Side-chain changes in a nanobody against the LexA DNA-binding domain

The starting design was a 125-residue nanobody, modelled against a mostly helical surface of a LexA repressor DNA-binding domain-containing protein from Pseudomonas. No experiments were used here; structures and binding effects alike are computational predictions.

Target sequence: MQMQTKNELTPVQAETLAFIAEYRKKNGYSATVAEMAKAADVNGNAISGRITTMIKKGAITKTPGIARSIRPVLR

Starting nanobody: DVQLVESGGGLVQPGGSLRLSCAASGFTVNDYSMGWFRQAPGKEREFIGAIRRGSGSPYYAISERGRFTISRDNSKNTLYLQMNSLRPEDTAVYYCAATPRHPFFFRWPGFWDYWGQGTLVTVSS

This is the structural model for those sequences.
Amino acid sequence: MQMQTKNELTPVQAETLAFIAEYRKKNGYSATVAEMAKAADVNGNAISGRITTMIKKGAITKTPGIARSIRPVLR
Amino acid sequence: DVQLVESGGGLVQPGGSLRLSCAASGFTVNDYSMGWFRQAPGKEREFIGAIRRGSGSPYYAISERGRFTISRDNSKNTLYLQMNSLRPEDTAVYYCAATPRHPFFFRWPGFWDYWGQGTLVTVSS
């Protein structure tokens, strides 16, 4: 029995959300997929797939075609 | 009450070896993810490697060529960095870091919650 809602992220997704928010706070702009992949030392495809799932869950958003647009969904 | 204290730094000749220690207090080293960073003067803090909480397998930055080995001794509550074949460009302050989280973004210093004060390693003839 498992409920997946906007706020029920897996551990790796929750840490990715924290990274997205903390990177923006520290730098004043959003991390790119490449920067996230480098920070986690994983393939960019792994990050892109995770971002897609997190957008579907409503935790983050991005503007297609616009660089540095990945950000937490504001409340 | 979480503290990390690095030791073992010093002057070493090129080609030499050195083992750094990071004594932890306020937590059990196996319950935290722990890692090593270094910072040369005027440069950004650089990730060396880490051991994830509960894991026995260290993970290293891709740029490391197998000269460095990270290990953990639970009985002494201590993390180690064994450095071999040292070069002058390895001169830096070496830092131990820890977090109770799984550090999926472990190359980013901002993701680590606790840091030691550092130990200086100088590699020079």
């Amino acid at each position: 029995m498992q409920m997946q809602t906007k706020n029920e992220l897996t551990p790796v997704q929750a840490e990715t959300l924290a990274f997205i928010a903390e990177y923006r706070k520290k730098n004043g702009y959003s991390a790119t997929v490449a920067e996230m992949a480098k920070a986690a030392d994983v393939n960019g495809n792994a990050i892109s797939g995770r971002i897609t799932t997190m957008i579907k869950k409503g935790a983050i958003t991005k503007t297609p075609g616009i660089a540095r647009s990945i950000r937490p969904v504001l409340r | 009450d979480v503290q990390l204290v690095e030791s073992g730094g010093g002057l070493v000749q090129p080609g030499g070896s050195l083992r750094l220690s990071c004594a932890a207090s306020g937590f059990t080293v196996n319950d935290y993810s722990m890692g090593w960073f270094r910072q040369a003067p005027g440069k950004e803090r650089e990730f060396i490697g880490a051991i994830r909480r509960g894991s026995g397998s260290p993970y290293y930055a891709i740029s490391e060529r197998g000269r460095f080995t990270i290990s953990r001794d639970n009985s002494k509550n201590t993390l180690y960095l064994q450095m071999n074949s040292l070069r002058p460009e390895d001169t830096a302050v070496y830092y131990c870091a820890a977090t109770p989280r799984h550090p999926f973004f472990f190359r980013w210093p901002g993701f680590w919650d606790y840091w030691g004060q550092g130990t200086l390693v100088t590699v020079s003839s």

Numbering runs sequentially along each chain and follows no antibody scheme. The nanobody sat on the target mainly through its CDR3 loop. Its Phe105 lay against target Thr16, Phe19, Met36, Ala39 and Ala40, while Trp108 covered target Phe19, Glu22, Tyr23 and Lys26. Binder Phe104 touched target Val12 and Glu15, with a backbone hydrogen bond to the latter, and binder Phe111 also rested on Glu15. Binder Arg107 formed a backbone-to-backbone hydrogen bond with target Ala39 and a salt bridge with target Asp41. From CDR2, Tyr59 leaned on the same aspartate and hydrogen-bonded to it.

1. When F105M was tried, predicted binding dropped. The binder's phenylalanine had set a flat, rigid ring against a largely nonpolar target patch, whereas methionine is slender and flexible. The variant could not be placed reliably on the target, so a poorer fit is only an inference.

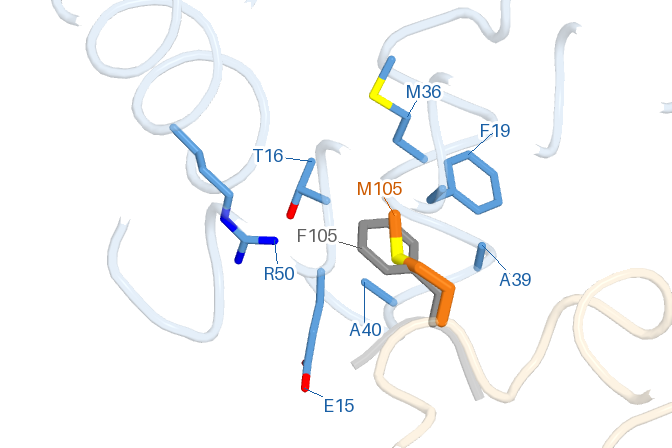
F105M, with the old side chain in gray, the new one in orange, and target residues including Thr16, Phe19 and Met36 in blue. Each close-up shows one of several predicted models, with close polar atoms joined by dashes; the description keeps to bonds found in a majority of the models.

2. F105V likely disfavored complex formation. No dependable arrangement of the complex emerged. Valine is nonpolar but short, and probably could not span the target surface from Thr16 and Phe19 to Ala39 and Ala40 as the ring had.

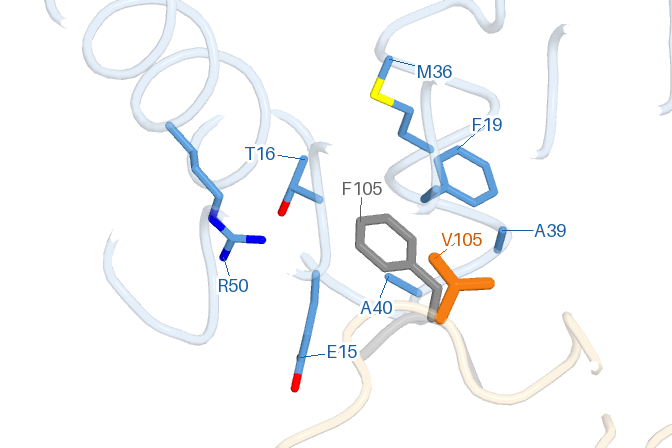
F105V among target Thr16, Phe19, Ala39 and Ala40.

3. Taken alone, the F105D variant was predicted to bind less tightly than the parent sequence. Its contacts were uncertain, but aspartate would replace the ring with a small charged group, which is costly to strip of water beside target Phe19 and Met36.

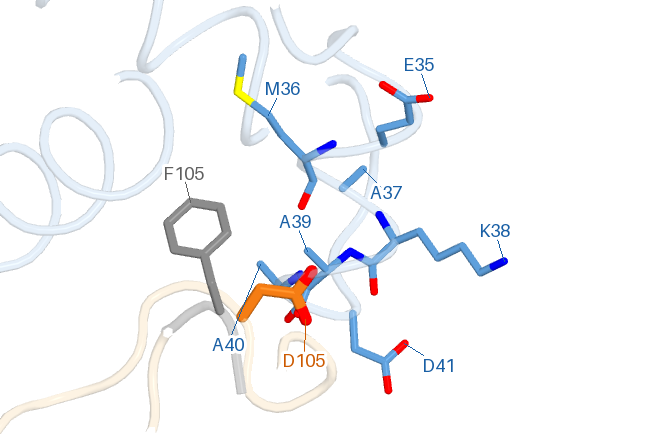
F105D laid onto the earlier design's pose, near target Met36, Ala39, Ala40 and Asp41.

4. With F105V/F106N in place, modelled binding was weaker than for the parent sequence. Binder Phe106 had only grazed target Ala39, Ala40 and Asp41, and the variant had no trustworthy placement. Since F105V was already unfavorable alone, the effect of the polar asparagine remained unknown.

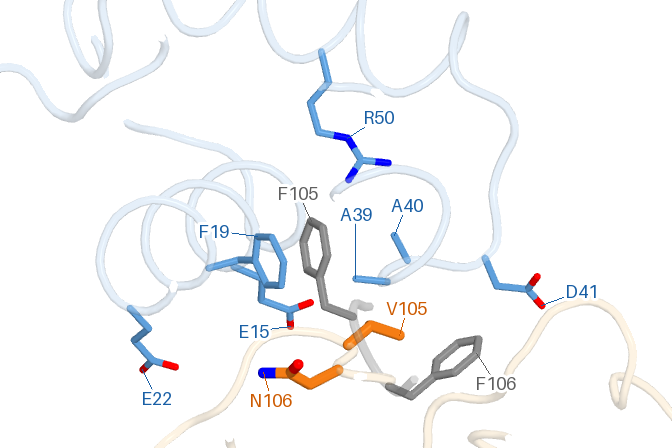
F105V/F106N with target Phe19, Ala39, Ala40 and Asp41.

5. Given F104W/W108K, binding was expected to diminish. One change enlarged the ring beside target Val12 and Glu15. The other replaced a broad aromatic face with a flexible, positive chain near target Phe19, Tyr23 and Lys26. Either could have been responsible, and the modelled complex was too uncertain to show new contacts.

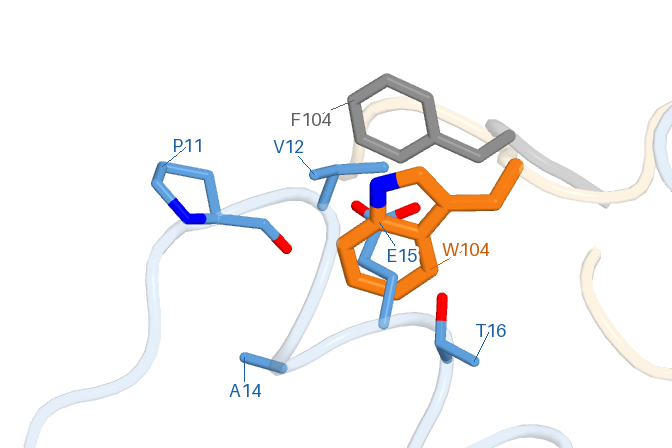
F104W laid onto the earlier design's pose, near target Pro11, Val12 and Glu15.

6. For F105W, the computed effect was unfavorable for binding. The variant's position on the target was unresolved. Aromatic character alone was evidently insufficient, perhaps because the double ring was too bulky for the space phenylalanine had occupied by target Thr16, Phe19 and Met36.

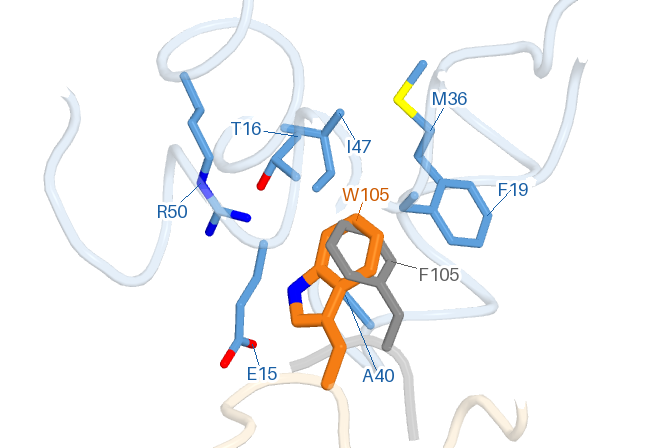
F105W among target Phe19, Met36, Ile47 and Arg50.

7. F105I was tried, and binding fell according to the model. Again no reliable geometry was available. Isoleucine is strongly hydrophobic, but like valine it branches near the backbone and may have been the wrong shape to reproduce the ring's contacts.

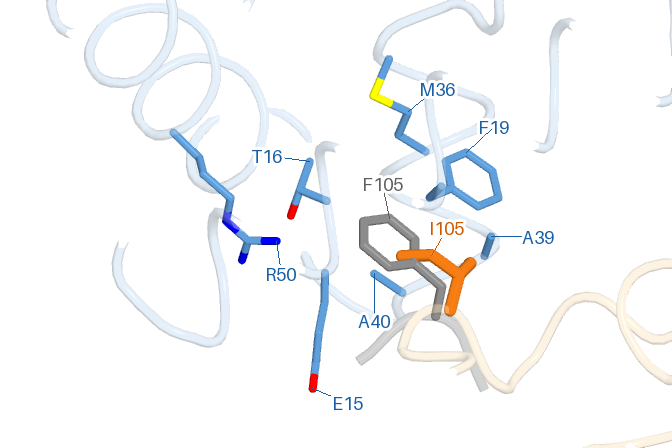
F105I beside target Thr16, Phe19, Met36 and Ala40.

8. F105Q likely worked against complex formation. Glutamine can form hydrogen bonds, but its flexible chain and amide probably made a poor substitute for a ring on this patch. Its contacts could not be established, and the starting design remained the parent sequence.

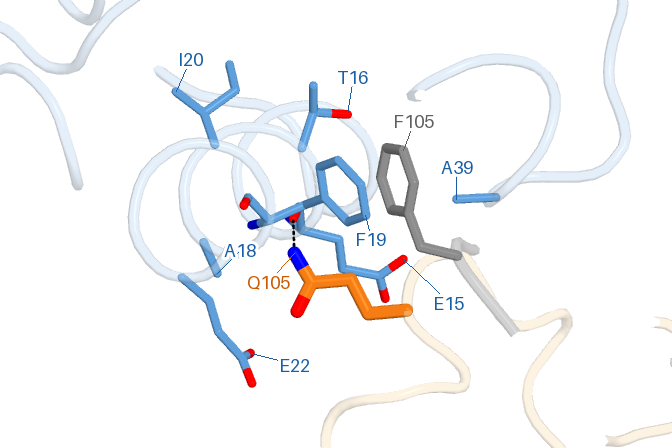
F105Q with target Glu15, Thr16, Phe19 and Ala39.

9. On its own, the P103I variant was predicted to bind more tightly than the parent sequence. Both proline and isoleucine merely brushed target Glu15, but other binder residues gained contacts. Phe104 reached target Pro11, Phe105 made a backbone hydrogen bond to target Glu15, and Phe111 met target Glu22. Removing proline's backbone constraint may have let the loop settle better. The change was carried forward.

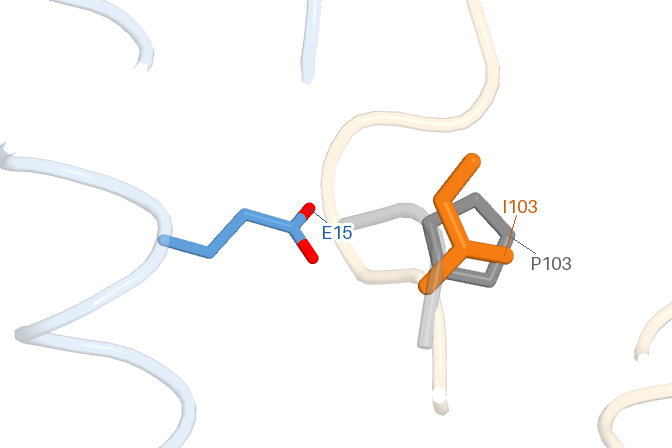
P103I beside target Glu15.

10. With F105Y in place, computed binding was stronger than for the parent sequence. Tyrosine kept most of the ring's packing, though not with target Met36, and added hydrogen bonds to target Thr16 and Arg50. The site thus appeared to suit a six-membered ring whose hydroxyl could reach polar partners. Elsewhere, binder Gly110 gained a backbone hydrogen bond to target Lys26, and binder Tyr59 stopped packing against target Asp41. Tyr105 joined Ile103 in the parent sequence.

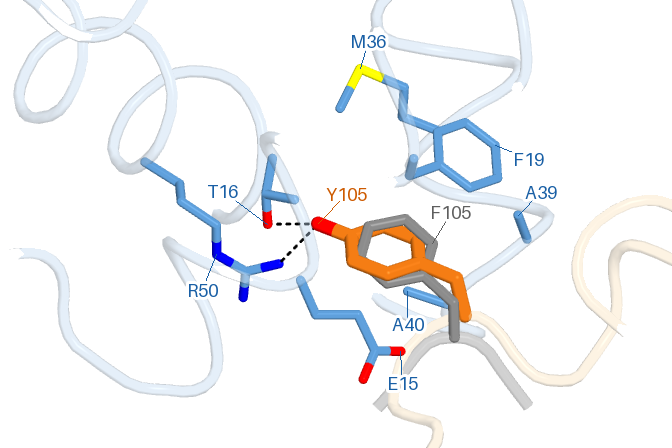
F105Y among target Thr16, Phe19, Met36 and Arg50.

11. Given R107F, the model expected diminished binding. Phenylalanine preserved the backbone hydrogen bond with target Ala39 and still lay against Ala39 and Asp41, but could not form arginine's salt bridge. The bond from binder Gly110 to target Lys26 also disappeared. Either loss may have contributed, and Arg107 was retained.

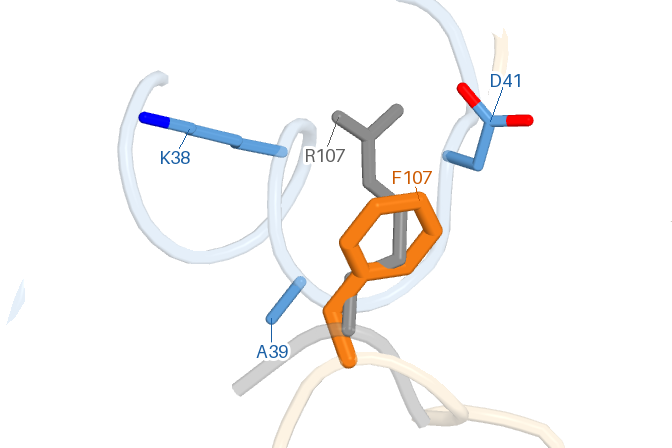
R107F near target Lys38, Ala39 and Asp41.

12. For F104V, the predicted effect was roughly neutral. Valine still touched target Val12 and Glu15, suggesting that this spot did not require a large ring. The backbone hydrogen bond to Glu15 was lost, as was binder Phe111's contact with that residue, without an evident net cost. The parent sequence kept Phe104.

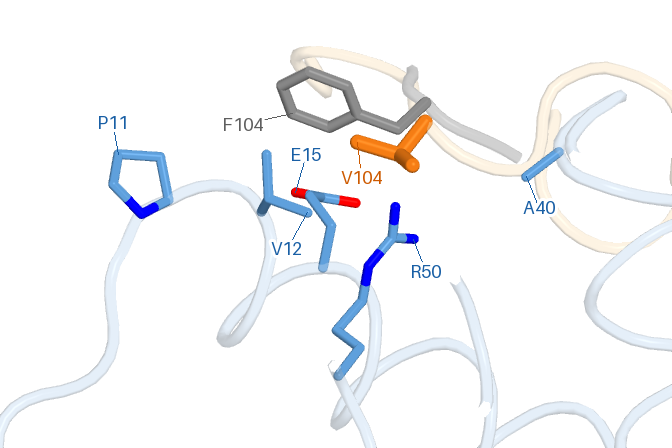
F104V with target Pro11, Val12 and Glu15.

13. When I103L was tried, predicted binding rose. Leucine, like isoleucine, made only glancing contact with target Glu15, so its own contacts did not explain the result. Binder Tyr105 now reached target Ile47, possibly because the different branching shifted the loop. Leu103 was carried forward.

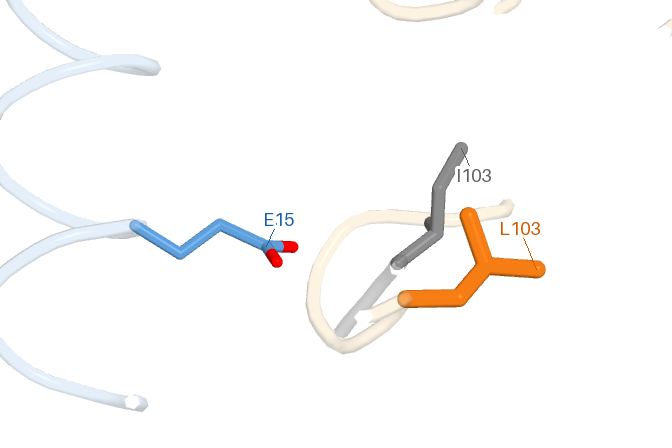
I103L beside target Glu15.

14. Y105F likely disfavored formation of the modelled complex. Removing the hydroxyl left most of the packing intact but eliminated the hydrogen bonds to target Thr16 and Arg50, along with the Ile47 contact and the backbone bond to Glu15. This reversal supported the inference that the hydroxyl was useful, and Tyr105 stayed.

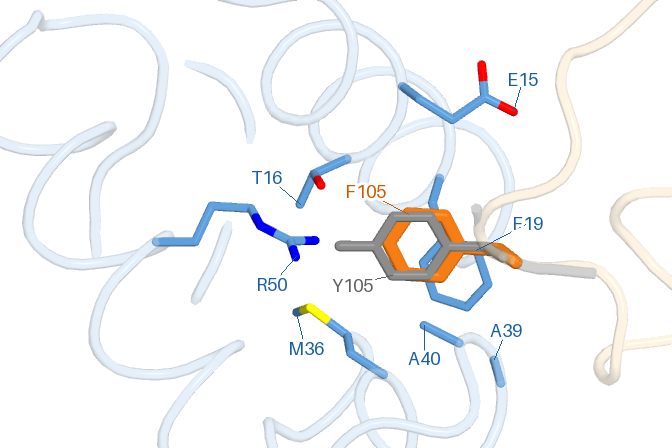
Y105F among target Glu15, Thr16, Phe19 and Arg50.

15. Taken as a pair, Y59K/T99R was predicted to give tighter binding than the parent sequence. By now binder Tyr59 had no persistent target contact, and lysine made none either. Thr99 had also lacked one, while Arg99 just reached target Glu15. Binder Arg107 lost its salt bridge with target Asp41. Added positive charge may have suited the site's acidic residues, but the contacts explained little and neither change could be credited alone. Both were kept.

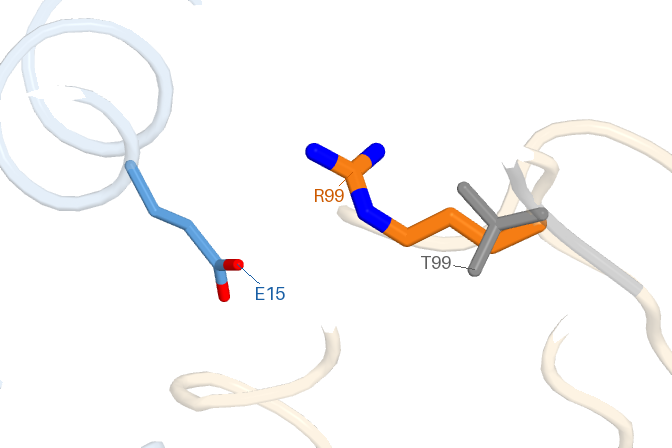
T99R beside target Glu15.

16. With L103I/F104V in place, binding was predicted to be stronger than for the parent sequence. Ile103 still only skimmed target Glu15, while Val104 kept phenylalanine's contacts with target Val12 and Glu15, this time including the backbone hydrogen bond. Binder Arg101 came to rest against Glu15, although Tyr105 lost its backbone bond there and Phe111 left target Glu22. Earlier, leucine had outranked isoleucine and valine had been neutral, so these changes probably depended on each other or on the surrounding sequence. Both were carried forward.

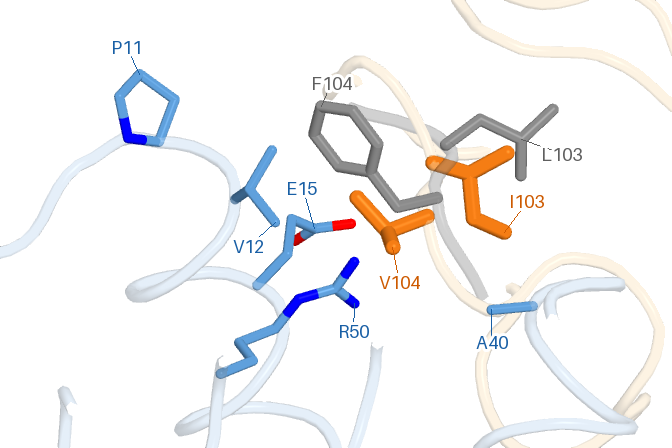
L103I/F104V with target Pro11, Val12 and Glu15.

The best design overall was the variant from trial 16, which differed from the start by Y59K/T99R/P103I/F104V/F105Y. Its predicted binding was far better than the starting design's, and its interface was modelled with confidence.

Final nanobody: DVQLVESGGGLVQPGGSLRLSCAASGFTVNDYSMGWFRQAPGKEREFIGAIRRGSGSPKYAISERGRFTISRDNSKNTLYLQMNSLRPEDTAVYYCAARPRHIVYFRWPGFWDYWGQGTLVTVSS

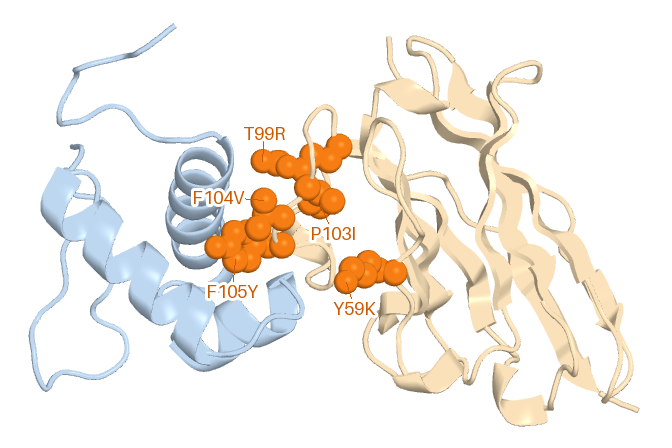
The whole final complex, with the target in pale blue, the binder in pale orange, and side chains that differ from the start as orange spheres.

For this target, the predictions favored an interface carried by CDR3 and centered on tyrosine at binder position 105. Its ring covered the target patch around Phe19, Met36, Ala39 and Ala40, with hydrogen bonds to Thr16 and Arg50. Phenylalanine came second, and the aliphatic, amide, acidic and larger aromatic replacements tried there were all ones to avoid.

Around that center, the favored design kept aromatic Trp108 and Phe111 against the target helix bearing Phe19, although neither was varied alone. Backbone hydrogen bonds tied binder Phe106 and Arg107 to target Ala39, and Gly110 to target Lys26. Arginine was preferred to phenylalanine at 107, even though its salt bridge did not persist. Binder Arg99 and Arg101 both formed salt bridges with target Glu15, suggesting that positive charge suited that region. Finally, the predictions favored a branched nonpolar residue over proline at 103 and accepted a small nonpolar one at 104, with the best pairing depending on the rest of the sequence.